# Reading an Interface One Change at a Time: A Minibinder Against Magnesium-Dependent Phosphatase-1

The target is magnesium-dependent phosphatase-1 from Neocopepoda. Every structure and outcome below is computed, not measured, so whether any of these designs truly binds is unknown.

Target sequence: MANRLPSAMVFDLDGCVWDPEMYELWGSGGAPFTQQSNGDLLDRSKQRVVLMGDVRNIMKEFKLDPKWKGTTISIASRCDEPSWAAECIKKFQVGEGLTLDHVFDSNTREIYKGCKSGHLKTIARKTGFDLKDMMFFDNEYGNCQTVAKMGVTTVYTPNGVTREVFENGLSNFPTIDGTILGPKKRAGKW

Starting design, a 63-residue minibinder: MKQYTAAEKAAIIRGFLRRLREMRKARGDMPKEEFDRLLAEGKEAVVKFLETGDIDYLEDFFR

Structure prediction before any mutation:
Amino acid sequence: MANRLPSAMVFDLDGCVWDPEMYELWGSGGAPFTQQSNGDLLDRSKQRVVLMGDVRNIMKEFKLDPKWKGTTISIASRCDEPSWAAECIKKFQVGEGLTLDHVFDSNTREIYKGCKSGHLKTIARKTGFDLKDMMFFDNEYGNCQTVAKMGVTTVYTPNGVTREVFENGLSNFPTIDGTILGPKKRAGKW
Amino acid sequence: MKQYTAAEKAAIIRGFLRRLREMRKARGDMPKEEFDRLLAEGKEAVVKFLETGDIDYLEDFFR
């Protein structure tokens, strides 16, 4: 079935959807976040938070392209500041008057500590979807290993969700044998 | 002893926490619980730097 779409597409946040990690803003204070005309956010001390890769356009497409109407767009995140993440979701514009808040399913925003296997199982339980019909994006290779072993099509996104890794993931959906899609993990970066 | 403005402290702390993030990425086999512990220790170091102005709480973290 080369052309079917996932029932759910599950995204990590920090380092996958946006940069920086929310904990990197501990010294500058984080919330409140202020929208900028270029689509960035600034924390209360003017530190930038930016959407990575092609996330802005990909998220807009999830809402505007009819082919995605049957796909749930979900979050699986271990973010250290869940309230800051929630504010960024509400405030990041993706075009056409849409924000990330319009795109992410309100019932499947799993933001808490713990192994990502727990996040994915919770999303599957809430939706009734089989893990084999889900897709997962994460910039942390260890999280990718954990989730791929569960039989979820998994894409490693070390530079966030670029168009290239997104389309490569889709063209190889489903891949449920534990193979991790995307660029090779870089070893020994010192 | 050097004194830092609020803006300088924010930049120093962001660089410090980004260094922890990069250590995590370089050691891709680090268990999540180990990084959670390191990050909690890093947060404590950040608090001590903010309370005292003493950058050694951050610089000595990696030694």

The starting design lays two helices on the target. On helix 1, the binder's I13 and L17 meet target residues G27, Y23, E24 and W26, while its R14, R18, R21 and R24 face a patch that includes the acids D19, E24 and E140. On helix 2, the binder's F35, L39 and K43 lie against Y23 and W26, and its D36 forms salt bridges with R78 and K113. Each round below tries one or two changes on the best design so far.

## Round 1: A to Q at position 10

Position 10 is on helix 1, near target S28. What happens if its small alanine becomes a longer, polar glutamine?

The change is predicted to be very helpful, and it is carried forward. A10 only touches S28. Q10 keeps that contact, reaches Q47, and hydrogen-bonds to the S28 side chain and to the backbone of W26 and S28. The likely reason is that a polar side chain can satisfy polar groups that alanine cannot.

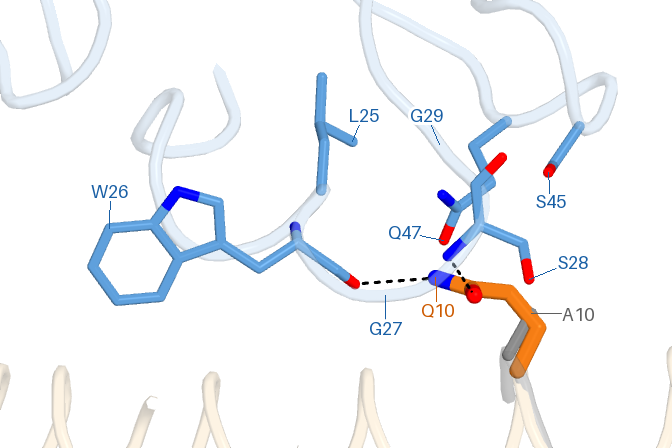
A10Q in close-up, with the old side chain gray, the new one orange and target residues including W26, S28 and Q47 blue. The close-ups each come from a single predicted structure, whose polar contacts are dashed; some don't hold up in repeat predictions, and the text doesn't count them.

## Round 2: K to N at position 25, L to W at position 39

Can helix 2 take a bulkier aromatic at position 39, while K25 on helix 1 is shortened to asparagine?

Together, the changes are computed to be strongly unfavorable, and the best design so far stands. L39 packs against target Y23 and W26; K25 only grazes P158. The variant has no reliable modelled pose, so its new contacts can't be read. Tryptophan's size may be too much for the space leucine fills, but the pair doesn't separate the two effects.

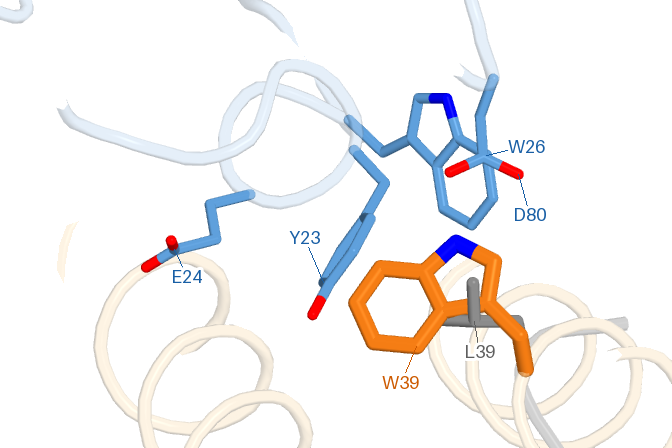
L39W laid onto the earlier design's pose, near target Y23, E24, W26 and D80.

## Round 3: M to L at position 23, V to L at position 46

Both changes swap one hydrophobic residue for another, one on each helix. Is that conservative enough to pass?

No: the pair is predicted to be very harmful and is dropped. M23 packs against target W190 and its backbone hydrogen-bonds there, while V46 makes only slight contact with G27. With the variant's pose uncertain, the contacts don't explain the size of the loss.

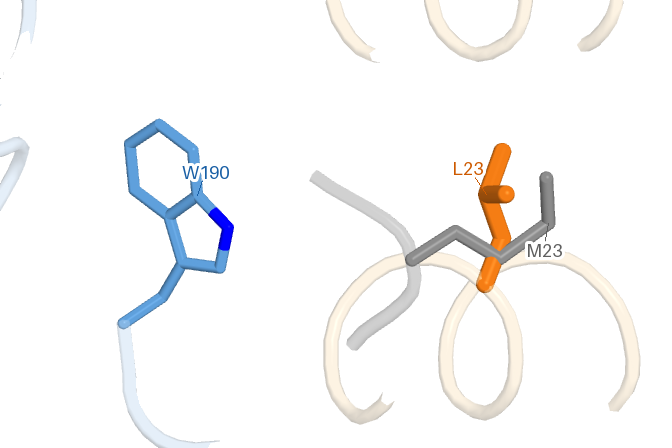
M23L beside target W190.

## Round 4: I to L at position 13, L to K at position 39

What if position 39 carries a positive charge, and I13 on helix 1 becomes its isomer leucine?

The combination is computed to be unfavorable, so neither change is kept. K39 still packs on target Y23 and W26 and gains a salt bridge with D80, but it also sits near the like-charged K113. L13 touches G27 more weakly than I13 does. The whole pose shifts, and Q10 loses its hydrogen bonds to S28's side chain and W26's backbone. One new salt bridge apparently doesn't repay those losses.

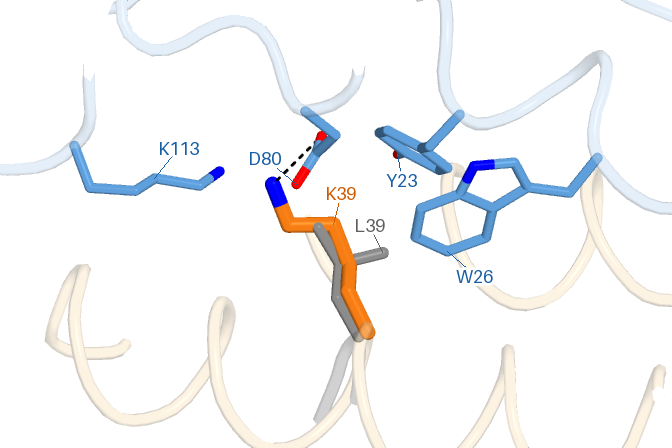
L39K near target Y23, W26, D80 and K113.

## Round 5: L to V at position 17, R to P at position 21

Helix 1 now gets a shorter hydrophobic residue at 17 and a proline at 21. Does it cope?

The changes are predicted to be very harmful, and the best design so far is unchanged. L17 packs on target E24 and W26; R21 forms salt bridges with D19 and E24 and lies against E21 and Y23. No trustworthy pose emerges for the variant. Proline often disrupts a helix and can't replace arginine's charge, a plausible cause, though L17V may contribute.

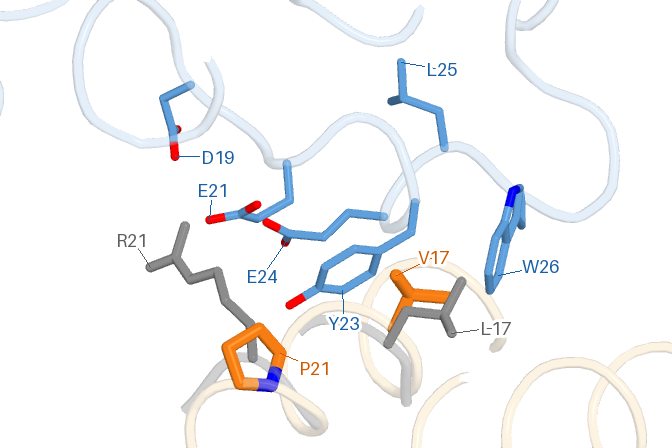
R21P and L17V laid onto the earlier design's pose, near target D19, E21, Y23, E24 and W26.

## Round 6: I to V at position 13, K to Y at position 43

Would an aromatic residue at 43, on helix 2, make up for trimming I13 to valine?

As a pair, the changes are computed to be unfavorable and are not kept. Y43 does well locally: it holds K43's packing on target W26, adds G27 and hydrogen-bonds to G27's backbone. V13, however, gives up the packing of I13 on G27 for a faint touch on W26, and the binder's L50 also leaves G27. The smaller side chain at 13 may be the cost here.

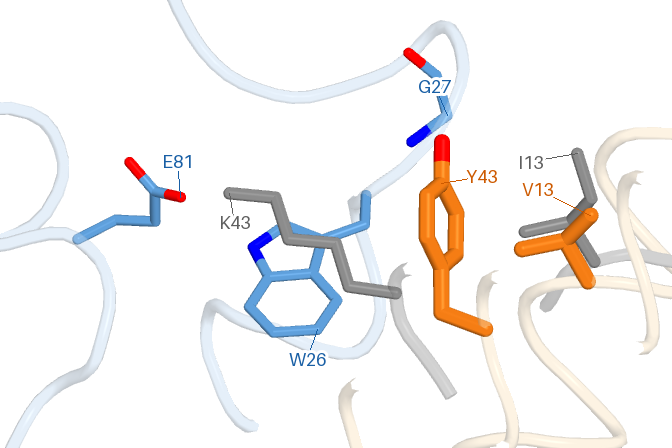
K43Y and I13V near target W26, G27 and E81.

## Round 7: Q to L at position 10, R to Q at position 27

Does position 10 need glutamine's polarity, or would a greasy side chain of similar length do? R27, in the loop between the helices, changes to glutamine as well.

The pair is predicted to be very harmful and goes no further. L10 packs on target S45 and Q47 but has none of Q10's hydrogen bonds to W26 and S28. Q27 loses R27's packing on W190. Leucine can't hydrogen-bond through its side chain, which probably accounts for part of the loss.

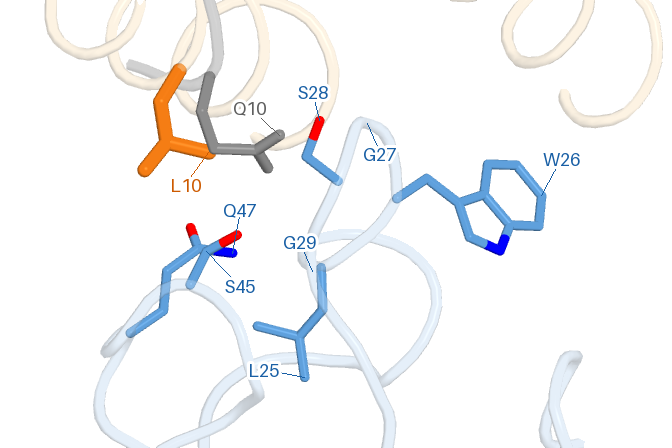
Q10L among target residues W26, S28, S45 and Q47.

## Round 8: M to F at position 23, G to L at position 28

Can W190's partner at 23 become aromatic while loop residue G28 becomes leucine?

The changes are predicted to be harmless together, with no real gain or loss, so the best design so far stays. F23 drops M23's contacts with target W190. L28, where glycine only brushed G142, now packs on K185, and the binder's K43 gains a salt bridge with E81. These gains may offset what is lost at 23.

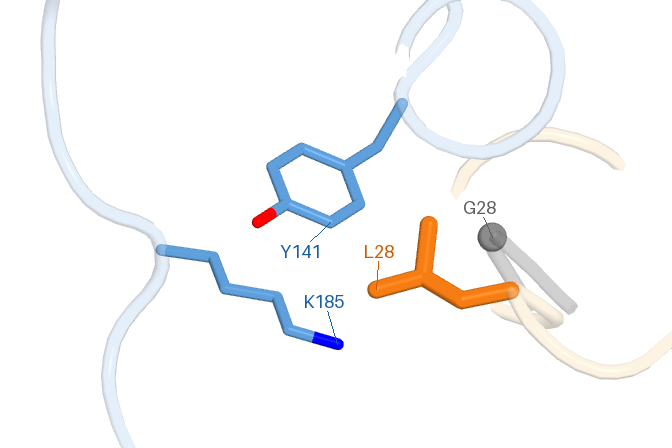
G28L near target Y141 and K185.

## Round 9: R to L at position 14, R to G at position 21

How much do two of helix 1's arginines matter?

Replacing both is computed to be unfavorable, and they return. L14 keeps R14's packing on target P20 and E24 but loses its salt bridge with E24 and its hydrogen bond to Q47. G21 abandons R21's salt bridges with D19 and E24, keeping a slight touch on Y23. Losing positive charge beside acidic residues is the likely problem.

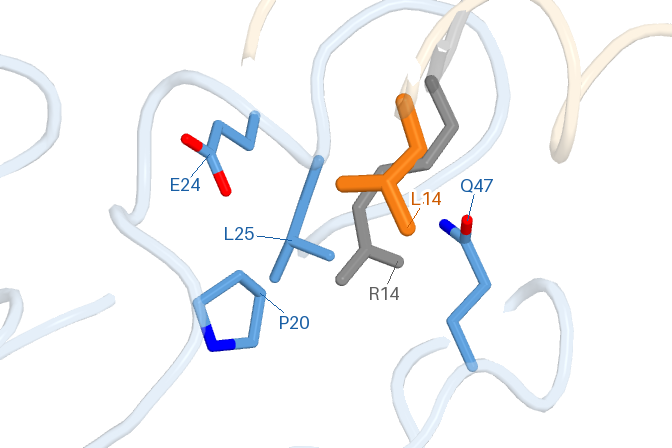
R14L near target P20, E24, L25 and Q47.

## Round 10: G to P at position 28, L to Q at position 50

The loop now receives a proline, and helix 2 a polar residue at 50. Is this a better pairing?

It is predicted to be helpful, and both changes are carried forward. P28 packs on target K185, which G28 did not reach. Q50 keeps L50's packing on G27 and adds a hydrogen bond to S28. Polarity at 50 seems to suit this serine, though the two contributions can't be divided.

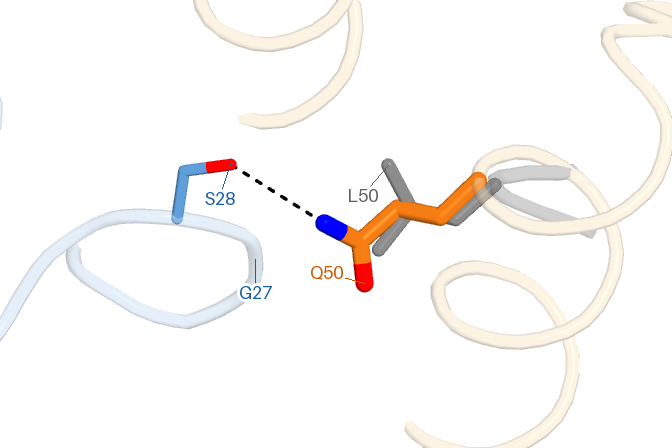
L50Q near target G27 and S28.

## Round 11: L to Q at position 17, L to Y at position 39

If glutamine suits position 10, does it suit 17 too, with tyrosine at 39?

The pair is computed to be strongly unfavorable and is set aside. L17 packs on target E24 and W26, and L39 on Y23 and W26. The variant's pose can't be trusted. Both changes put polar groups where leucines meet aromatic rings, which may be why the arrangement fails.

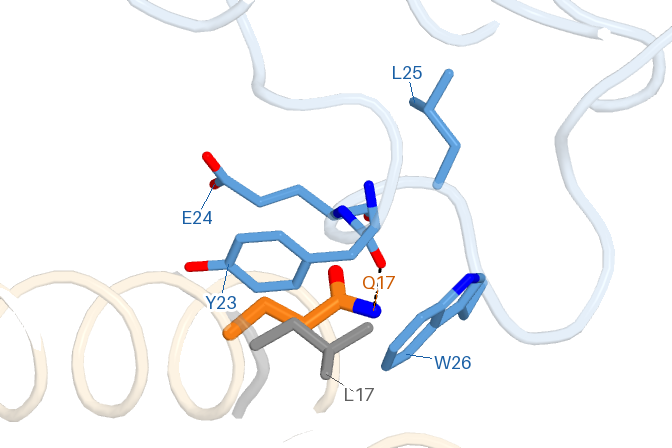
L17Q near target Y23, E24, L25 and W26.

## Round 12: Q to K at position 10, K to N at position 32

Can a charged residue stand in for Q10, while K32 at the start of helix 2 becomes neutral?

The changes are predicted to be harmless, leaving the best design so far in place. K10 moves its hydrogen bond to the backbone of target S45 and packs on S45 and Q47, leaving W26 and S28. N32 gives up K32's salt bridge with E140 but keeps packing on R78 and hydrogen-bonds to N143. Gains and losses plausibly cancel.

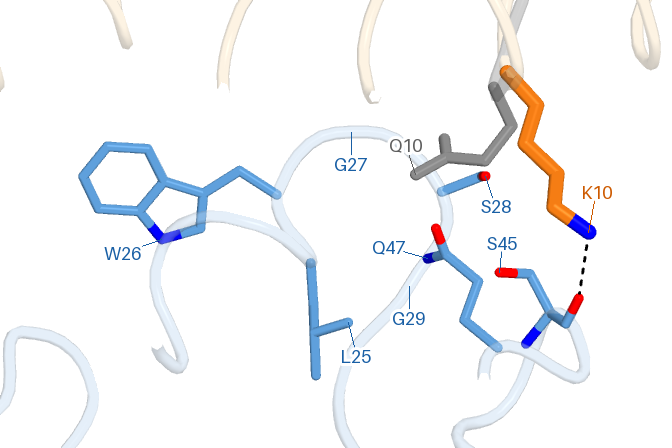
Q10K among target residues W26, S28, S45 and Q47.

## Round 13: L to S at position 39, K to I at position 43

What if helix 2 swaps a hydrophobic residue for a small polar one, and a charged residue for a hydrophobic one?

This exchange is computed to be strongly unfavorable, and neither change survives. L39 packs on target Y23 and W26; K43 packs on W26 and pairs with E81. The variant gives no dependable pose. Serine is too small and polar to replace leucine's packing, and isoleucine can't form the salt bridge, so either could be to blame.

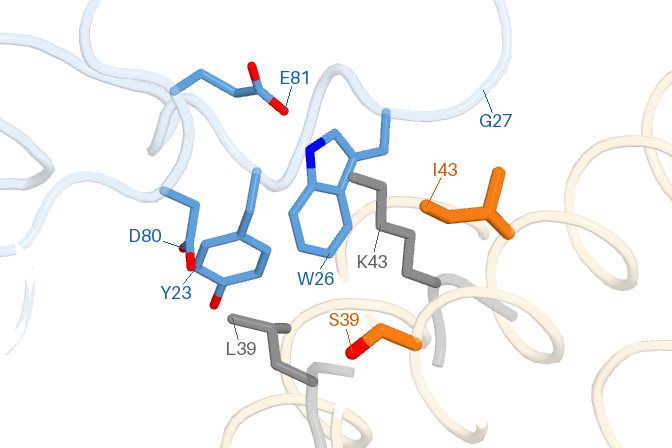
K43I and L39S near target Y23, W26, D80 and E81.

## Round 14: Q to A at position 10, P to G at position 28

Do the design's newer residues at 10 and 28 still matter if both go back to what the starting design had?

Undoing them is predicted to be very harmful, so Q10 and P28 stay. A10 touches only target S28, without hydrogen bonds, and G28 barely meets K185. Salt bridges elsewhere go too, from R14 to E24 and from K32 to E140. Losing glutamine's polar contacts fits the result in the first round, though P28G may add to the harm.

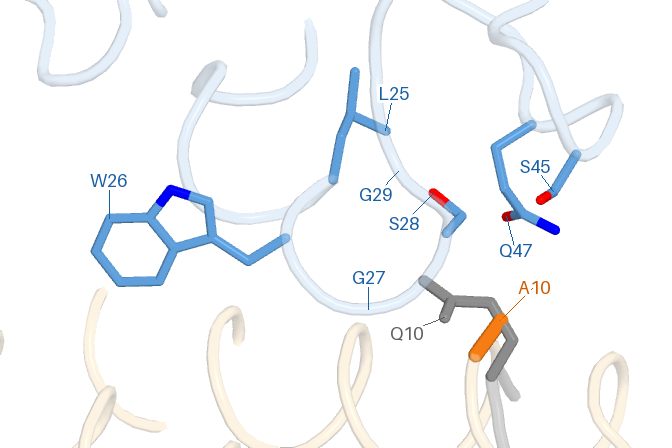
Q10A among target residues W26, G27, S28 and Q47.

## Round 15: K to R at position 25, K to N at position 32

N32 returns, this time beside a lysine-to-arginine change at 25. Does the new partner matter?

The pair is predicted to be helpful, and both changes are carried forward. R25 packs on target W190, where K25 had no steady contact. N32 again trades the salt bridge with E140 for a hydrogen bond to N143, and it no longer places a positive charge near R78. Easing that repulsion may help, but the pair leaves the credit shared.

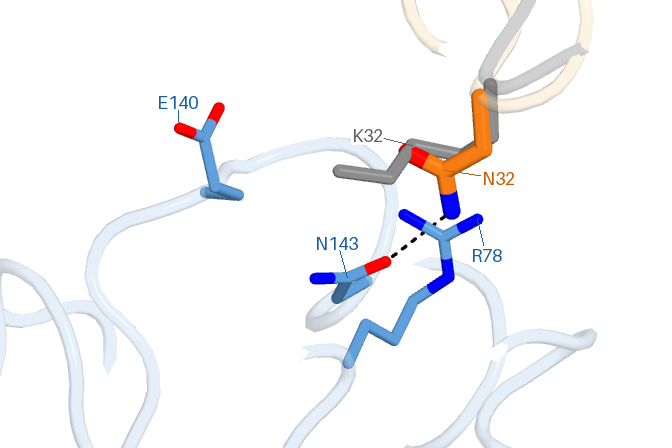
K32N near target R78, E140 and N143.

## Round 16: I to V at position 13, F to M at position 35

Can I13 be trimmed again, this time with a flexible methionine in place of F35 on helix 2?

The changes are computed to be unfavorable, and the best design so far holds. V13 only grazes target W26 and G27, and M35 leaves Y23 for a slight touch on E140. Q10 also loses its hydrogen bonds to the backbone of W26 and S28. Weaker hydrophobic packing at both positions is a reasonable explanation.

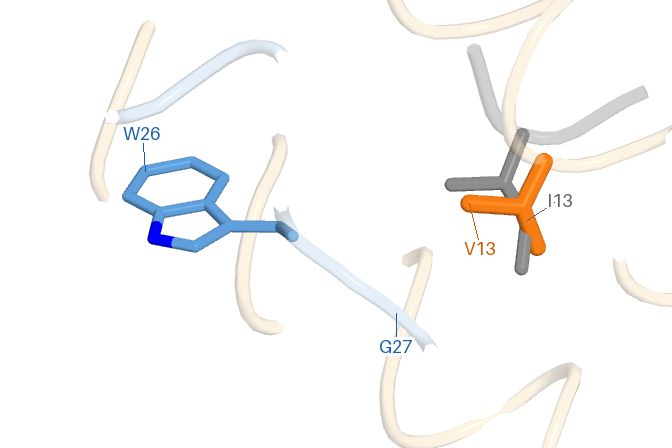
I13V near target W26 and G27.

## Round 17: Q to F at position 10, E to P at position 22

Last, could an aromatic ring serve at position 10, with a proline at 22 in helix 1?

Together they are predicted to be very harmful and are rejected. F10 packs on target S28, S45 and Q47 but makes none of Q10's hydrogen bonds. E22 had only brushed W190, yet I13 loses G27 and R14 loses its packing on P20 and E24. Proline may disturb the helix, so the phenylalanine can't be blamed alone.

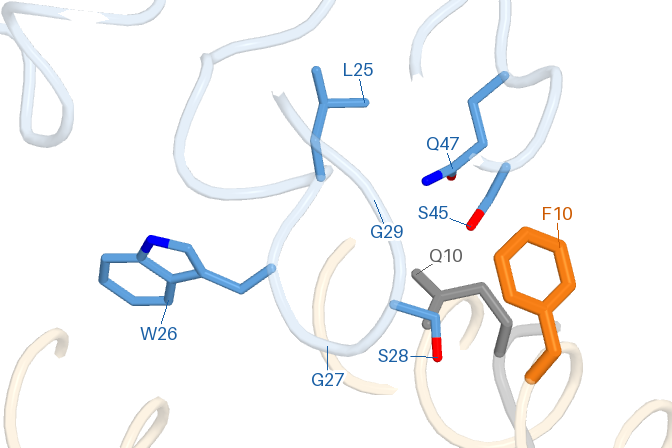
Q10F among target residues W26, S28, S45 and Q47.

## The final design and what this target wants

The overall best is the design from round 15, predicted to be a large improvement on the start. It carries Q10, R25, P28, N32 and Q50.

Final design: MKQYTAAEKQAIIRGFLRRLREMRRARPDMPNEEFDRLLAEGKEAVVKFQETGDIDYLEDFFR

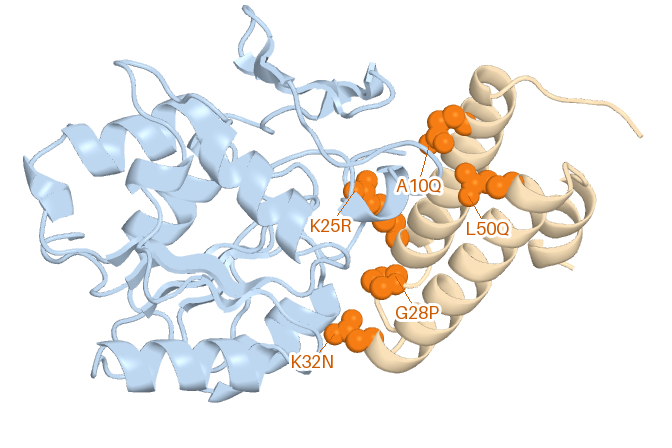
The whole final complex, with the target pale blue, the binder pale orange and the side chains that differ from the start shown as orange spheres.

The predictions favor a polar, uncharged side chain at position 10, able to hydrogen-bond around target W26 and S28. Glutamine there is the one change tested alone. Lysine is tolerated alongside K32N, while alanine, leucine and phenylalanine all appear in pairs that do much worse.

They also favor a hydrophobic core against Y23, W26 and G27: leucine at 17 and 39, isoleucine at 13 and phenylalanine at 35. Every replacement tried at these positions belongs to a losing pair, so the pattern is consistent even though no single effect is isolated.

Around that core, charge should complement the target. Arginines at 14 and 21 suit the acids D19 and E24, and lysine at 43 can pair with E81. D36, never varied, faces the positive R78 and K113. At the edges, asparagine at 32, arginine at 25, proline at 28 and glutamine at 50 all belong to winning pairs, so their separate worth remains open.

What the predictions advise against is polar or oversized residues at 39, trimming 13 or 17, removing helix 1's arginines, and placing proline within that helix. Position 23 is less clear: leucine there is in a pair that fares far worse, phenylalanine in one that changes nothing.